# Reviewing a nanobody against an HPt domain-containing protein

The site on this HPt domain-containing protein from unclassified Lachnospiraceae poses a mixed chemical problem. Its helices present leucine, phenylalanine and methionine side chains next to arginine, lysine and asparagine. A binder has to cover the nonpolar surface while leaving the polar groups either solvated or paired.

Target sequence: MTVQEFYEEVGGDYNDIMSRLRTEERIKKFAGMFTRDESYNTLIRCVNEGDADEAFRAAHTMKGMCQNMAFTRLYQSSHAITEILRGKDMDGAKQMLDTVTEDYNIVIAGIQKLLA

Starting nanobody (VHH): QVQLVESGGGLVQAGGSLRLSCAASGSILDFPRVGWYRQAPGKQRELVAAIIVFSNTEYADSVKGRFTISRDNAKNTVYLQMNSLKPGDTAVYYCNLSEGFQPDVGAYWGQGTQVTVSS

The predicted pose of the binder on its target:
Amino acid sequence: MTVQEFYEEVGGDYNDIMSRLRTEERIKKFAGMFTRDESYNTLIRCVNEGDADEAFRAAHTMKGMCQNMAFTRLYQSSHAITEILRGKDMDGAKQMLDTVTEDYNIVIAGIQKLLA
Amino acid sequence: QVQLVESGGGLVQAGGSLRLSCAASGSILDFPRVGWYRQAPGKQRELVAAIIVFSNTEYADSVKGRFTISRDNAKNTVYLQMNSLKPGDTAVYYCNLSEGFQPDVGAYWGQGTQVTVSS
């Protein structure tokens, strides 16, 4: 699959990331680094454990990385759960997890296809 | 292995300016995060400024509006322009490259350059 097709599939902004990274090879390299980050796993664990402070930090980190990589769909769900966690609404955060997980899995699966 | 060499530190009066440079021994294009950190005696190392994915900038609250991070990819160099310096800016300043989006992922550090701001 092409990098442009990958961004369409995951709900991202190809023109934005291309304007910043300039080459598709670099986009692929940074996408691989995204898969190695632990913020998603930390978010899931901390919401399930009720650790509001660590869950917020993990969500905020993931939101920032999505903005950096122009993963617009995952950015929007990451932003939403970040704001819920800022208010320490742990029931709301737990209800939001399915949406964040769906968007995250789309990105991860897309990166795996892109780098295969 | 990438080696980092900071320069441009020194003694400056409060209100003055300095420009720090960080020369990398190799390409900085493969590092999603480049940044400057500082450490005062008896304190923990803290973020000053970072550029993430070539364009997104991050600044400590204490330096916003006074410091500017920039990069020259062709020269493999990262800069920190420091204006309106205060005695509280006195520290050793370190350059950092990271192979991830967070500072603690595959990080390379320089030896540091001393900045001393006199009242």

Numbering is sequential along each chain, not an antibody scheme. All structures and outcomes here are computed, with a modelled interface standing in for a binding experiment.

In the starting model, the binder's CDR1 meets target R26, K29, F30 and M33. CDR2 lies across target L21, R26, F30 and N68, while F101 of CDR3 rests on target M33, F34, M65, N68 and M69. Mutations are always in the binder. Each variant is built on and compared with the template, the best design so far, which changes only where stated.

## CDR2 and the nonpolar patch

V53I+S55G is expected to reduce affinity. Binder V53 lies against target L21, F30 and N68, and the longer isoleucine no longer reaches L21. Glycine gives up the serine's faint contact with target R20, and binder F54 shifts from target F30 toward R20. A loosened CDR2 is a plausible cause, though either mutation could be responsible.

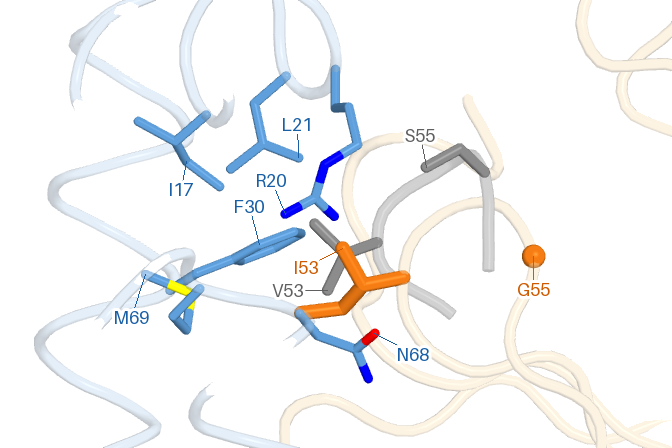
V53I+S55G near target R20, L21, F30 and N68, with old side chains in gray, new ones in orange and target residues in blue. These views use one predicted model apiece and draw its polar contacts as dashes; only those that persist from model to model count as bonds in the text.

V53I+F101Q is a much poorer predicted binder. The model cannot place it reliably, so there are no new contacts to read. Glutamine puts a polar amide where a phenyl ring sat among the target's methionines and F34, a likely cost that cannot be separated from that of V53I.

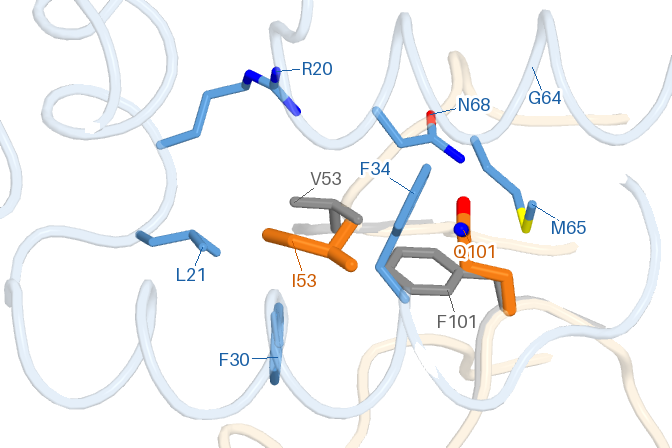
V53I+F101Q laid onto the template's pose, with target L21, F30, F34, M65 and N68.

## CDR1 and the CDR3 aromatic

With L29E, predicted affinity is essentially unchanged. The leucine simply leans on target R26, whereas glutamate keeps that contact and adds a salt bridge and a backbone hydrogen bond. Meanwhile, binder D30 loses its salt bridge to target K29, so one ion pair may merely have replaced another.

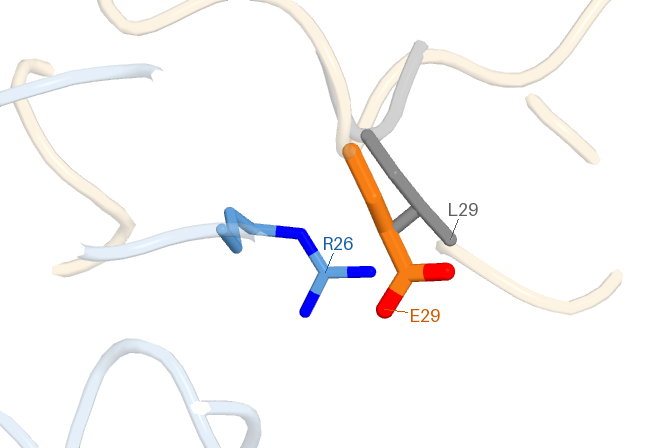
L29E beside target R26.

P32R+F101Y is expected to reduce affinity sharply. No dependable binding mode emerges. In the template, binder P32 covers target F30 and M33, and F101 occupies the adjoining nonpolar surface. Adding a charge at one position and a hydroxyl at the other could make both harder to bury.

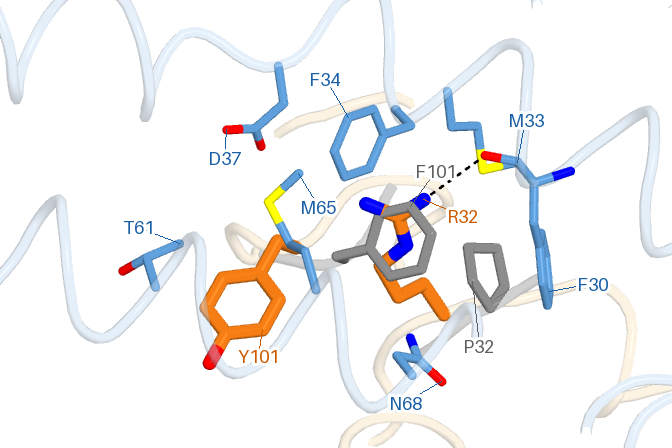
P32R+F101Y with target F30, M33, F34 and M65.

F54W+F101Y also gives a far poorer predicted binder. Its placement is again uncertain. Both rings grow, including the one that lay on target L21, R26 and F30. F101Y is shared with the previous variant, which casts suspicion on the hydroxyl without isolating its effect.

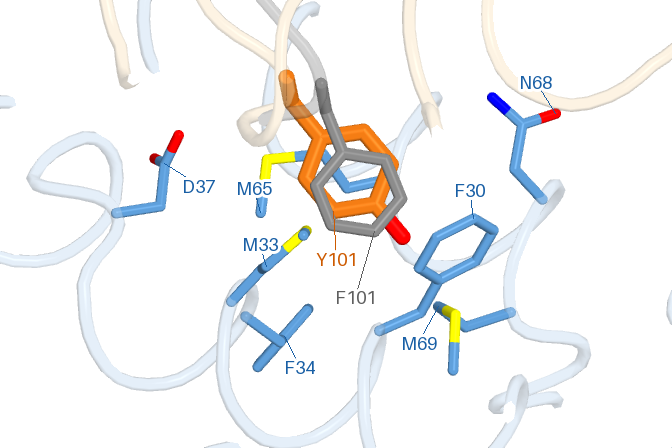
F101Y among target M33, F34, M65, N68 and M69.

L29E+P32L is expected to enhance affinity, and it becomes the template. Binder E29 again pairs with target R26, and L32 takes over the proline's contacts with target F30 and M33. Elsewhere, binder V53 reaches target M69 and Q102 hydrogen-bonds to target D37, while binder D30 trades its salt bridge with target K29 for a backbone hydrogen bond. Since L29E alone was neutral, the gain points to P32L, at least alongside E29. Leucine may fit this nonpolar surface more fully than the compact proline ring.

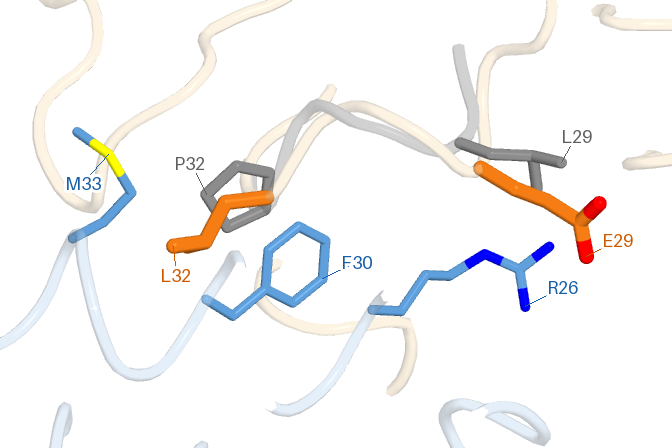
L29E+P32L against target R26, F30 and M33.

## CDR2 and CDR3 across the site

For S55G+V105I, a large drop in affinity is predicted. In this template, binder S55 hydrogen-bonds to target R20, which a glycine without a side chain does not replace. Position 105 goes from grazing target M33 to grazing R36. CDR2 also rearranges, with I52 and V53 leaving target N68 and F54 moving onto N68 and M69. A new salt bridge from binder E99 to target R36 evidently does not compensate. Both S55G variants disturb CDR2, perhaps through added backbone freedom, but neither tests glycine alone.

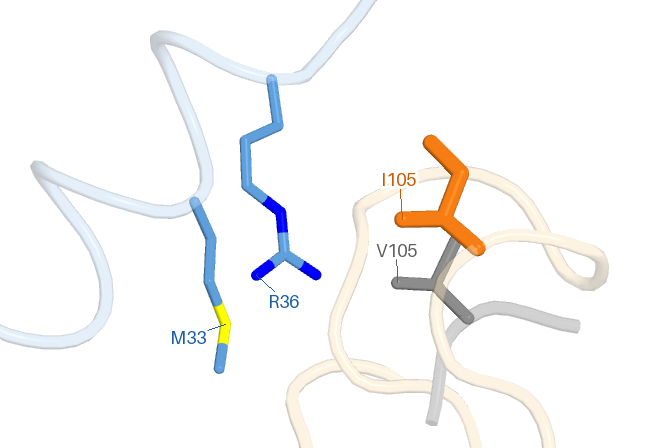
V105I near target M33 and R36.

F101L on its own makes a much poorer predicted binder. The phenylalanine nestles against target M33, F34, M65 and M69, and with leucine the model finds no convincing arrangement. Leucine is also hydrophobic, so this spot seems to need the size and flat face of a phenyl ring, which suits methionine sulfurs and another aromatic.

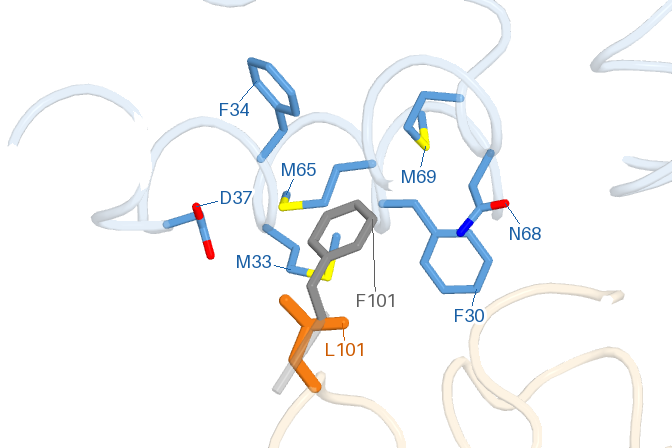
F101L with target M33, F34, M65 and M69.

F54W+V105L leaves expected affinity about where it was. Tryptophan holds on to target L21 and R26 but loses F30, while L105 makes fuller contact than valine, resting on target M33 and R36. Binder D30 gains a salt bridge to target R26. These shifts may cancel. The tolerance of tryptophan here also suggests that F101Y was the main liability in F54W+F101Y.

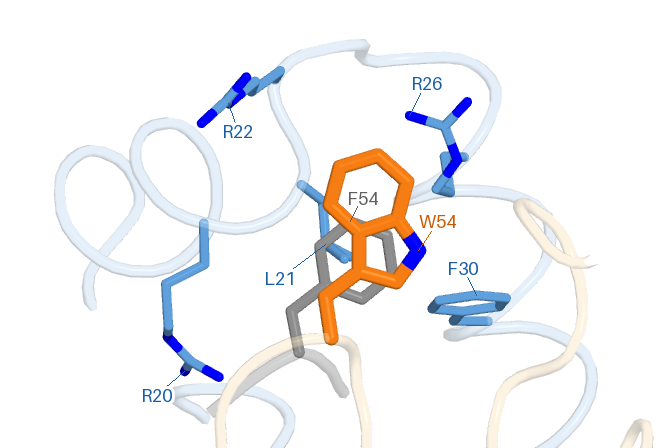
F54W beside target L21, R26 and F30.

F54Y+S55T is a better predicted binder and is adopted as the template. Tyrosine preserves the ring's contacts with target L21, R26 and F30 and adds a hydrogen bond to R26. Threonine packs against target R20, where serine made a hydrogen bond, and binder D30 forms a salt bridge with target R26. Tyrosine seems well suited to a boundary between nonpolar and charged surface, although the credit belongs to the pair.

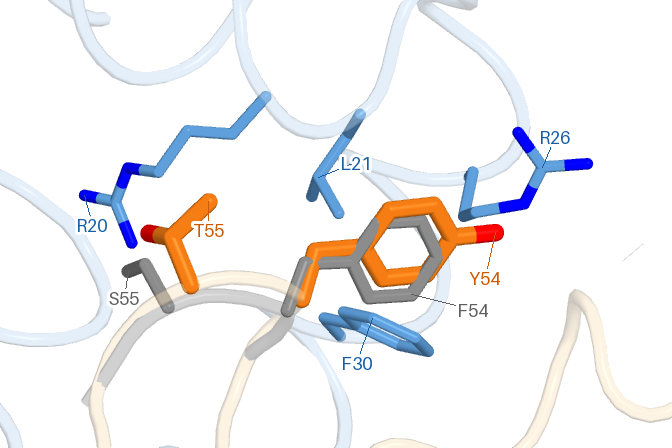
F54Y+S55T with target R20, L21, R26 and F30.

## Around target F30

L32N+I52V is expected to reduce affinity substantially. Asparagine still touches target F30 but loses M33, while the shortened residue 52 stays on target N68. Hydrogen bonds to target R20 from the binder's V53 backbone and N56 also disappear. A polar amide on nonpolar surface is the more obvious mismatch, but I52V may contribute.

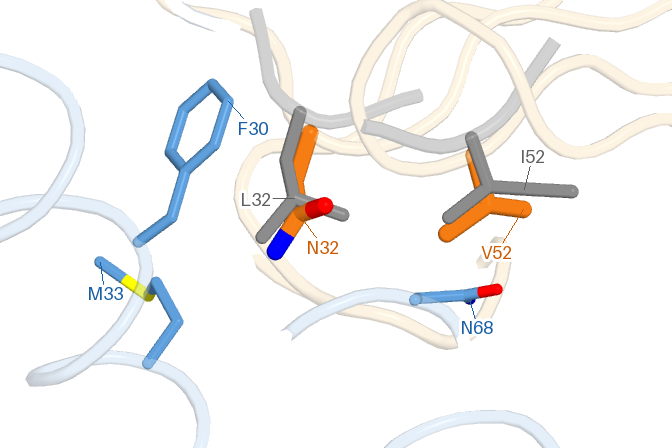
L32N+I52V near target F30, M33 and N68.

F31Y yields a poorer predicted binder. Old and new side chains alike only brush target F30, and no other contact changes, so the interface offers no explanation.

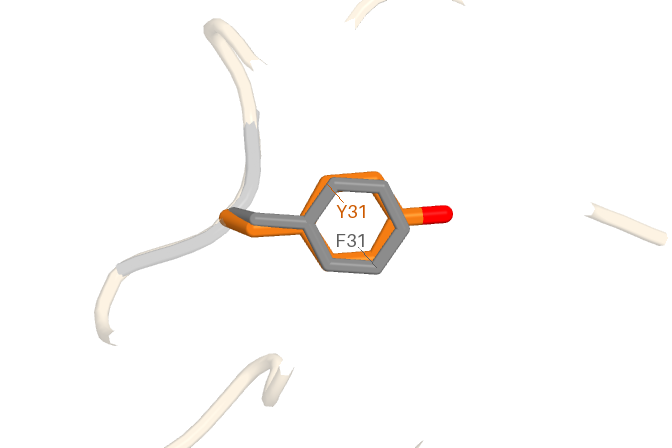
F31Y, with no target residue close enough to be drawn.

F31M is expected to enhance affinity and is carried forward in the template. Methionine likewise has only marginal contact with target F30, leaving the gain unexplained by contacts. One possibility is that a flexible nonpolar chain supports the shape of CDR1 better than either aromatic ring.

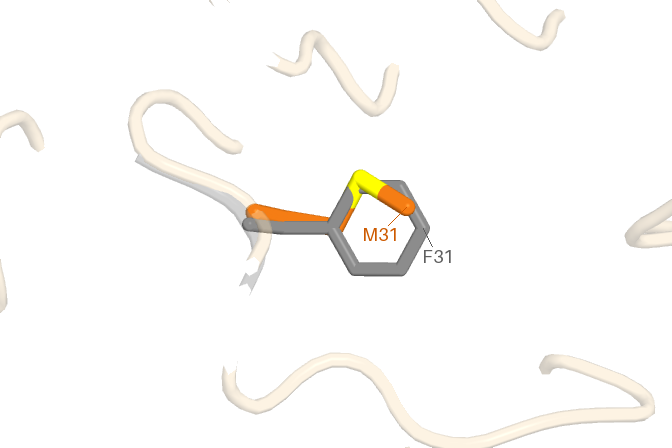
F31M, with no target residue near enough to be shown.

## The basic residues and the adjoining patch

D30E+V53L is a far poorer predicted binder. The longer acid at binder position 30 keeps the salt bridge with target K29 but loses the one with R26. Leucine at 53 stays on target F30, N68 and M69, yet gives up L21 and the backbone hydrogen bond to R20. Binder N56 switches its hydrogen bond from target R20 to N68, and binder E29 loses its backbone bond to target R26. Both loops thus have a looser hold on the arginines, which may explain the decline.

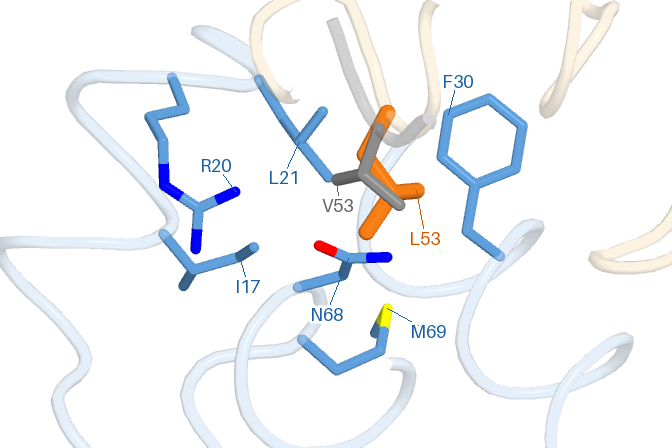
V53L among target R20, L21, F30, N68 and M69.

With L32P+E99W, predicted affinity falls steeply. The model settles on no trustworthy complex. Proline undoes the earlier leucine substitution over target F30 and M33, and a bulky indole replaces a glutamate that only skimmed target M33. The starting design docked with proline, so the tryptophan or the combination probably accounts for the lost pose.

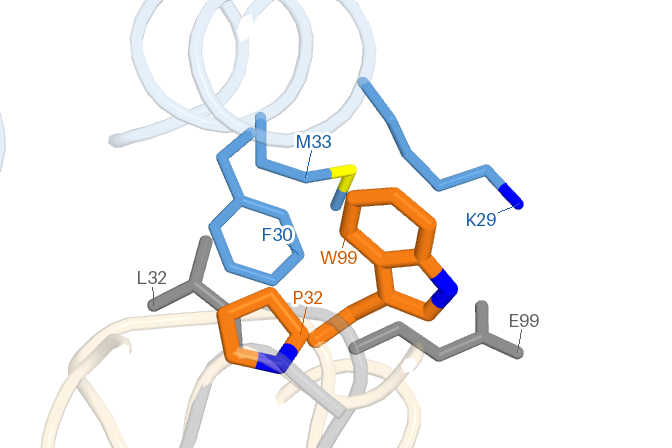
L32P+E99W laid onto the template's pose, with target K29, F30 and M33.

E29L+V53L is expected to reduce affinity greatly. Leucine at binder position 29 loses the salt bridge and backbone hydrogen bond to target R26, and binder D30 loses its pairing with that arginine too. L53 retains all the valine's nonpolar contacts this time, but again lacks the backbone bond to target R20. Leucine at 29 was as good as glutamate in the starting design, so the cost may lie with V53L or with an R26 network that has since come to matter.

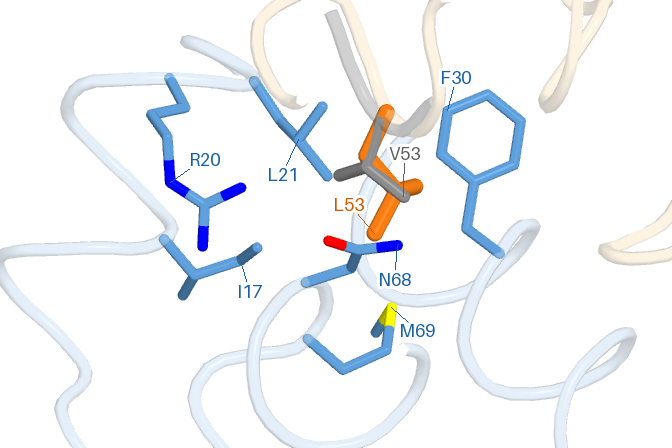
V53L with target I17, R20, L21, F30 and M69.

L32F+F101V gives a much poorer predicted binder. Its position on the target is unresolved. Valine is even smaller than the leucine that was already insufficient at 101, so losing the ring against target M33, F34, M65 and M69 could explain the result. Little can be concluded about phenylalanine at 32.

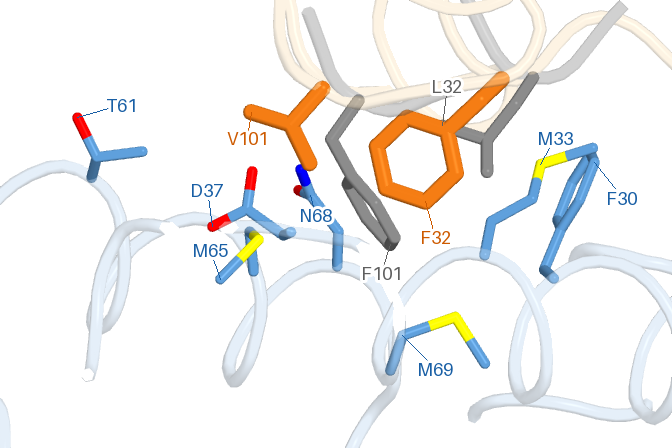
L32F+F101V near target F30, M33, M65 and M69.

D30P has no appreciable effect on predicted affinity. Proline still rests against target K29 but cannot make the aspartate's salt bridges to target R26 and K29. Backbone hydrogen bonds from binder E29 to target R26 and from binder V53 to target R20 also go, while E29 gains packing on R26. These ion pairs may be worth little in water, or a stiffer loop may offset their loss. Either way, the lost salt bridge alone is unlikely to explain D30E+V53L.

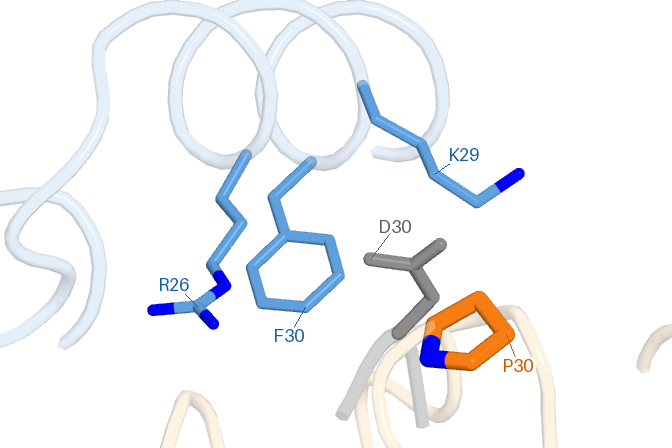
D30P beside target R26, K29 and F30.

L32P+V53L is expected to reduce affinity considerably. Proline still contacts target F30 and M33, while L53 loses target L21 and the backbone bond to R20. Hydrogen bonds from binder N56 to target R20 and from the binder's E29 backbone to target R26 vanish as well. Every V53L variant fares badly, suggesting that leucine shifts CDR2, though each carries a second mutation.

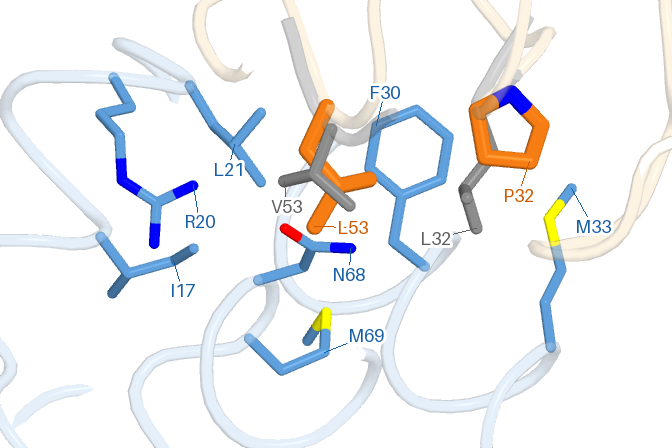
L32P+V53L with target R20, L21, F30, M33 and N68.

## What this target wants

The best design carries L29E+F31M+P32L+F54Y+S55T. It is a far better predicted binder than the starting nanobody, and its interface is modelled with confidence.

Final sequence: QVQLVESGGGLVQAGGSLRLSCAASGSIEDMLRVGWYRQAPGKQRELVAAIIVYTNTEYADSVKGRFTISRDNAKNTVYLQMNSLKPGDTAVYYCNLSEGFQPDVGAYWGQGTQVTVSS

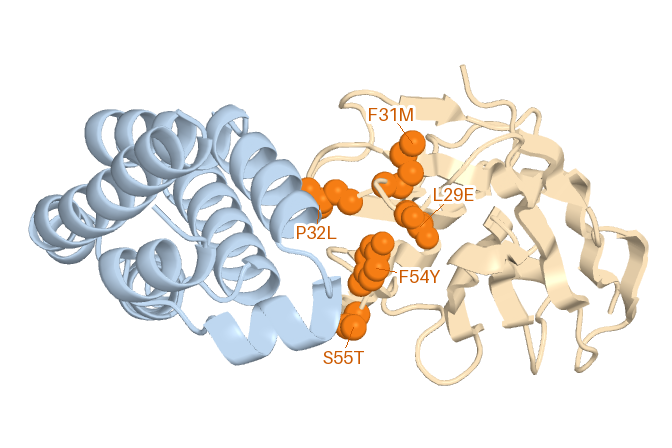
The whole final complex, with the target in pale blue, the binder in pale orange and side chains that differ from the start as orange spheres.

The predictions favor close coverage of the nonpolar patch. Phenylalanine at binder position 101, against target M33, F34, M65 and M69, is the clearest requirement, as no variant replacing it docks convincingly. Leucine is preferred at 32, over target F30 and M33. Compact valine appears to suit 53, where it meets target L21, F30, N68 and M69, with binder I52 and N56 alongside on target N68.

At the charged border, the models favor tyrosine at binder position 54 together with threonine at 55, engaging target R26 and R20. Binder E29 and D30 complement target R26 and K29, and binder Q102 bonds to target D37. However, L29E and D30P were each neutral alone, so salt bridges are a weak guide here. Methionine is favored at binder position 31 despite its minimal contact.

The predictions argue against leucine at binder position 101 and tyrosine at 31. On the weaker evidence of paired mutations, they also discourage other replacements at 101, polar or charged side chains at 32, larger ones at 53, glycine at 55 and tryptophan at 99.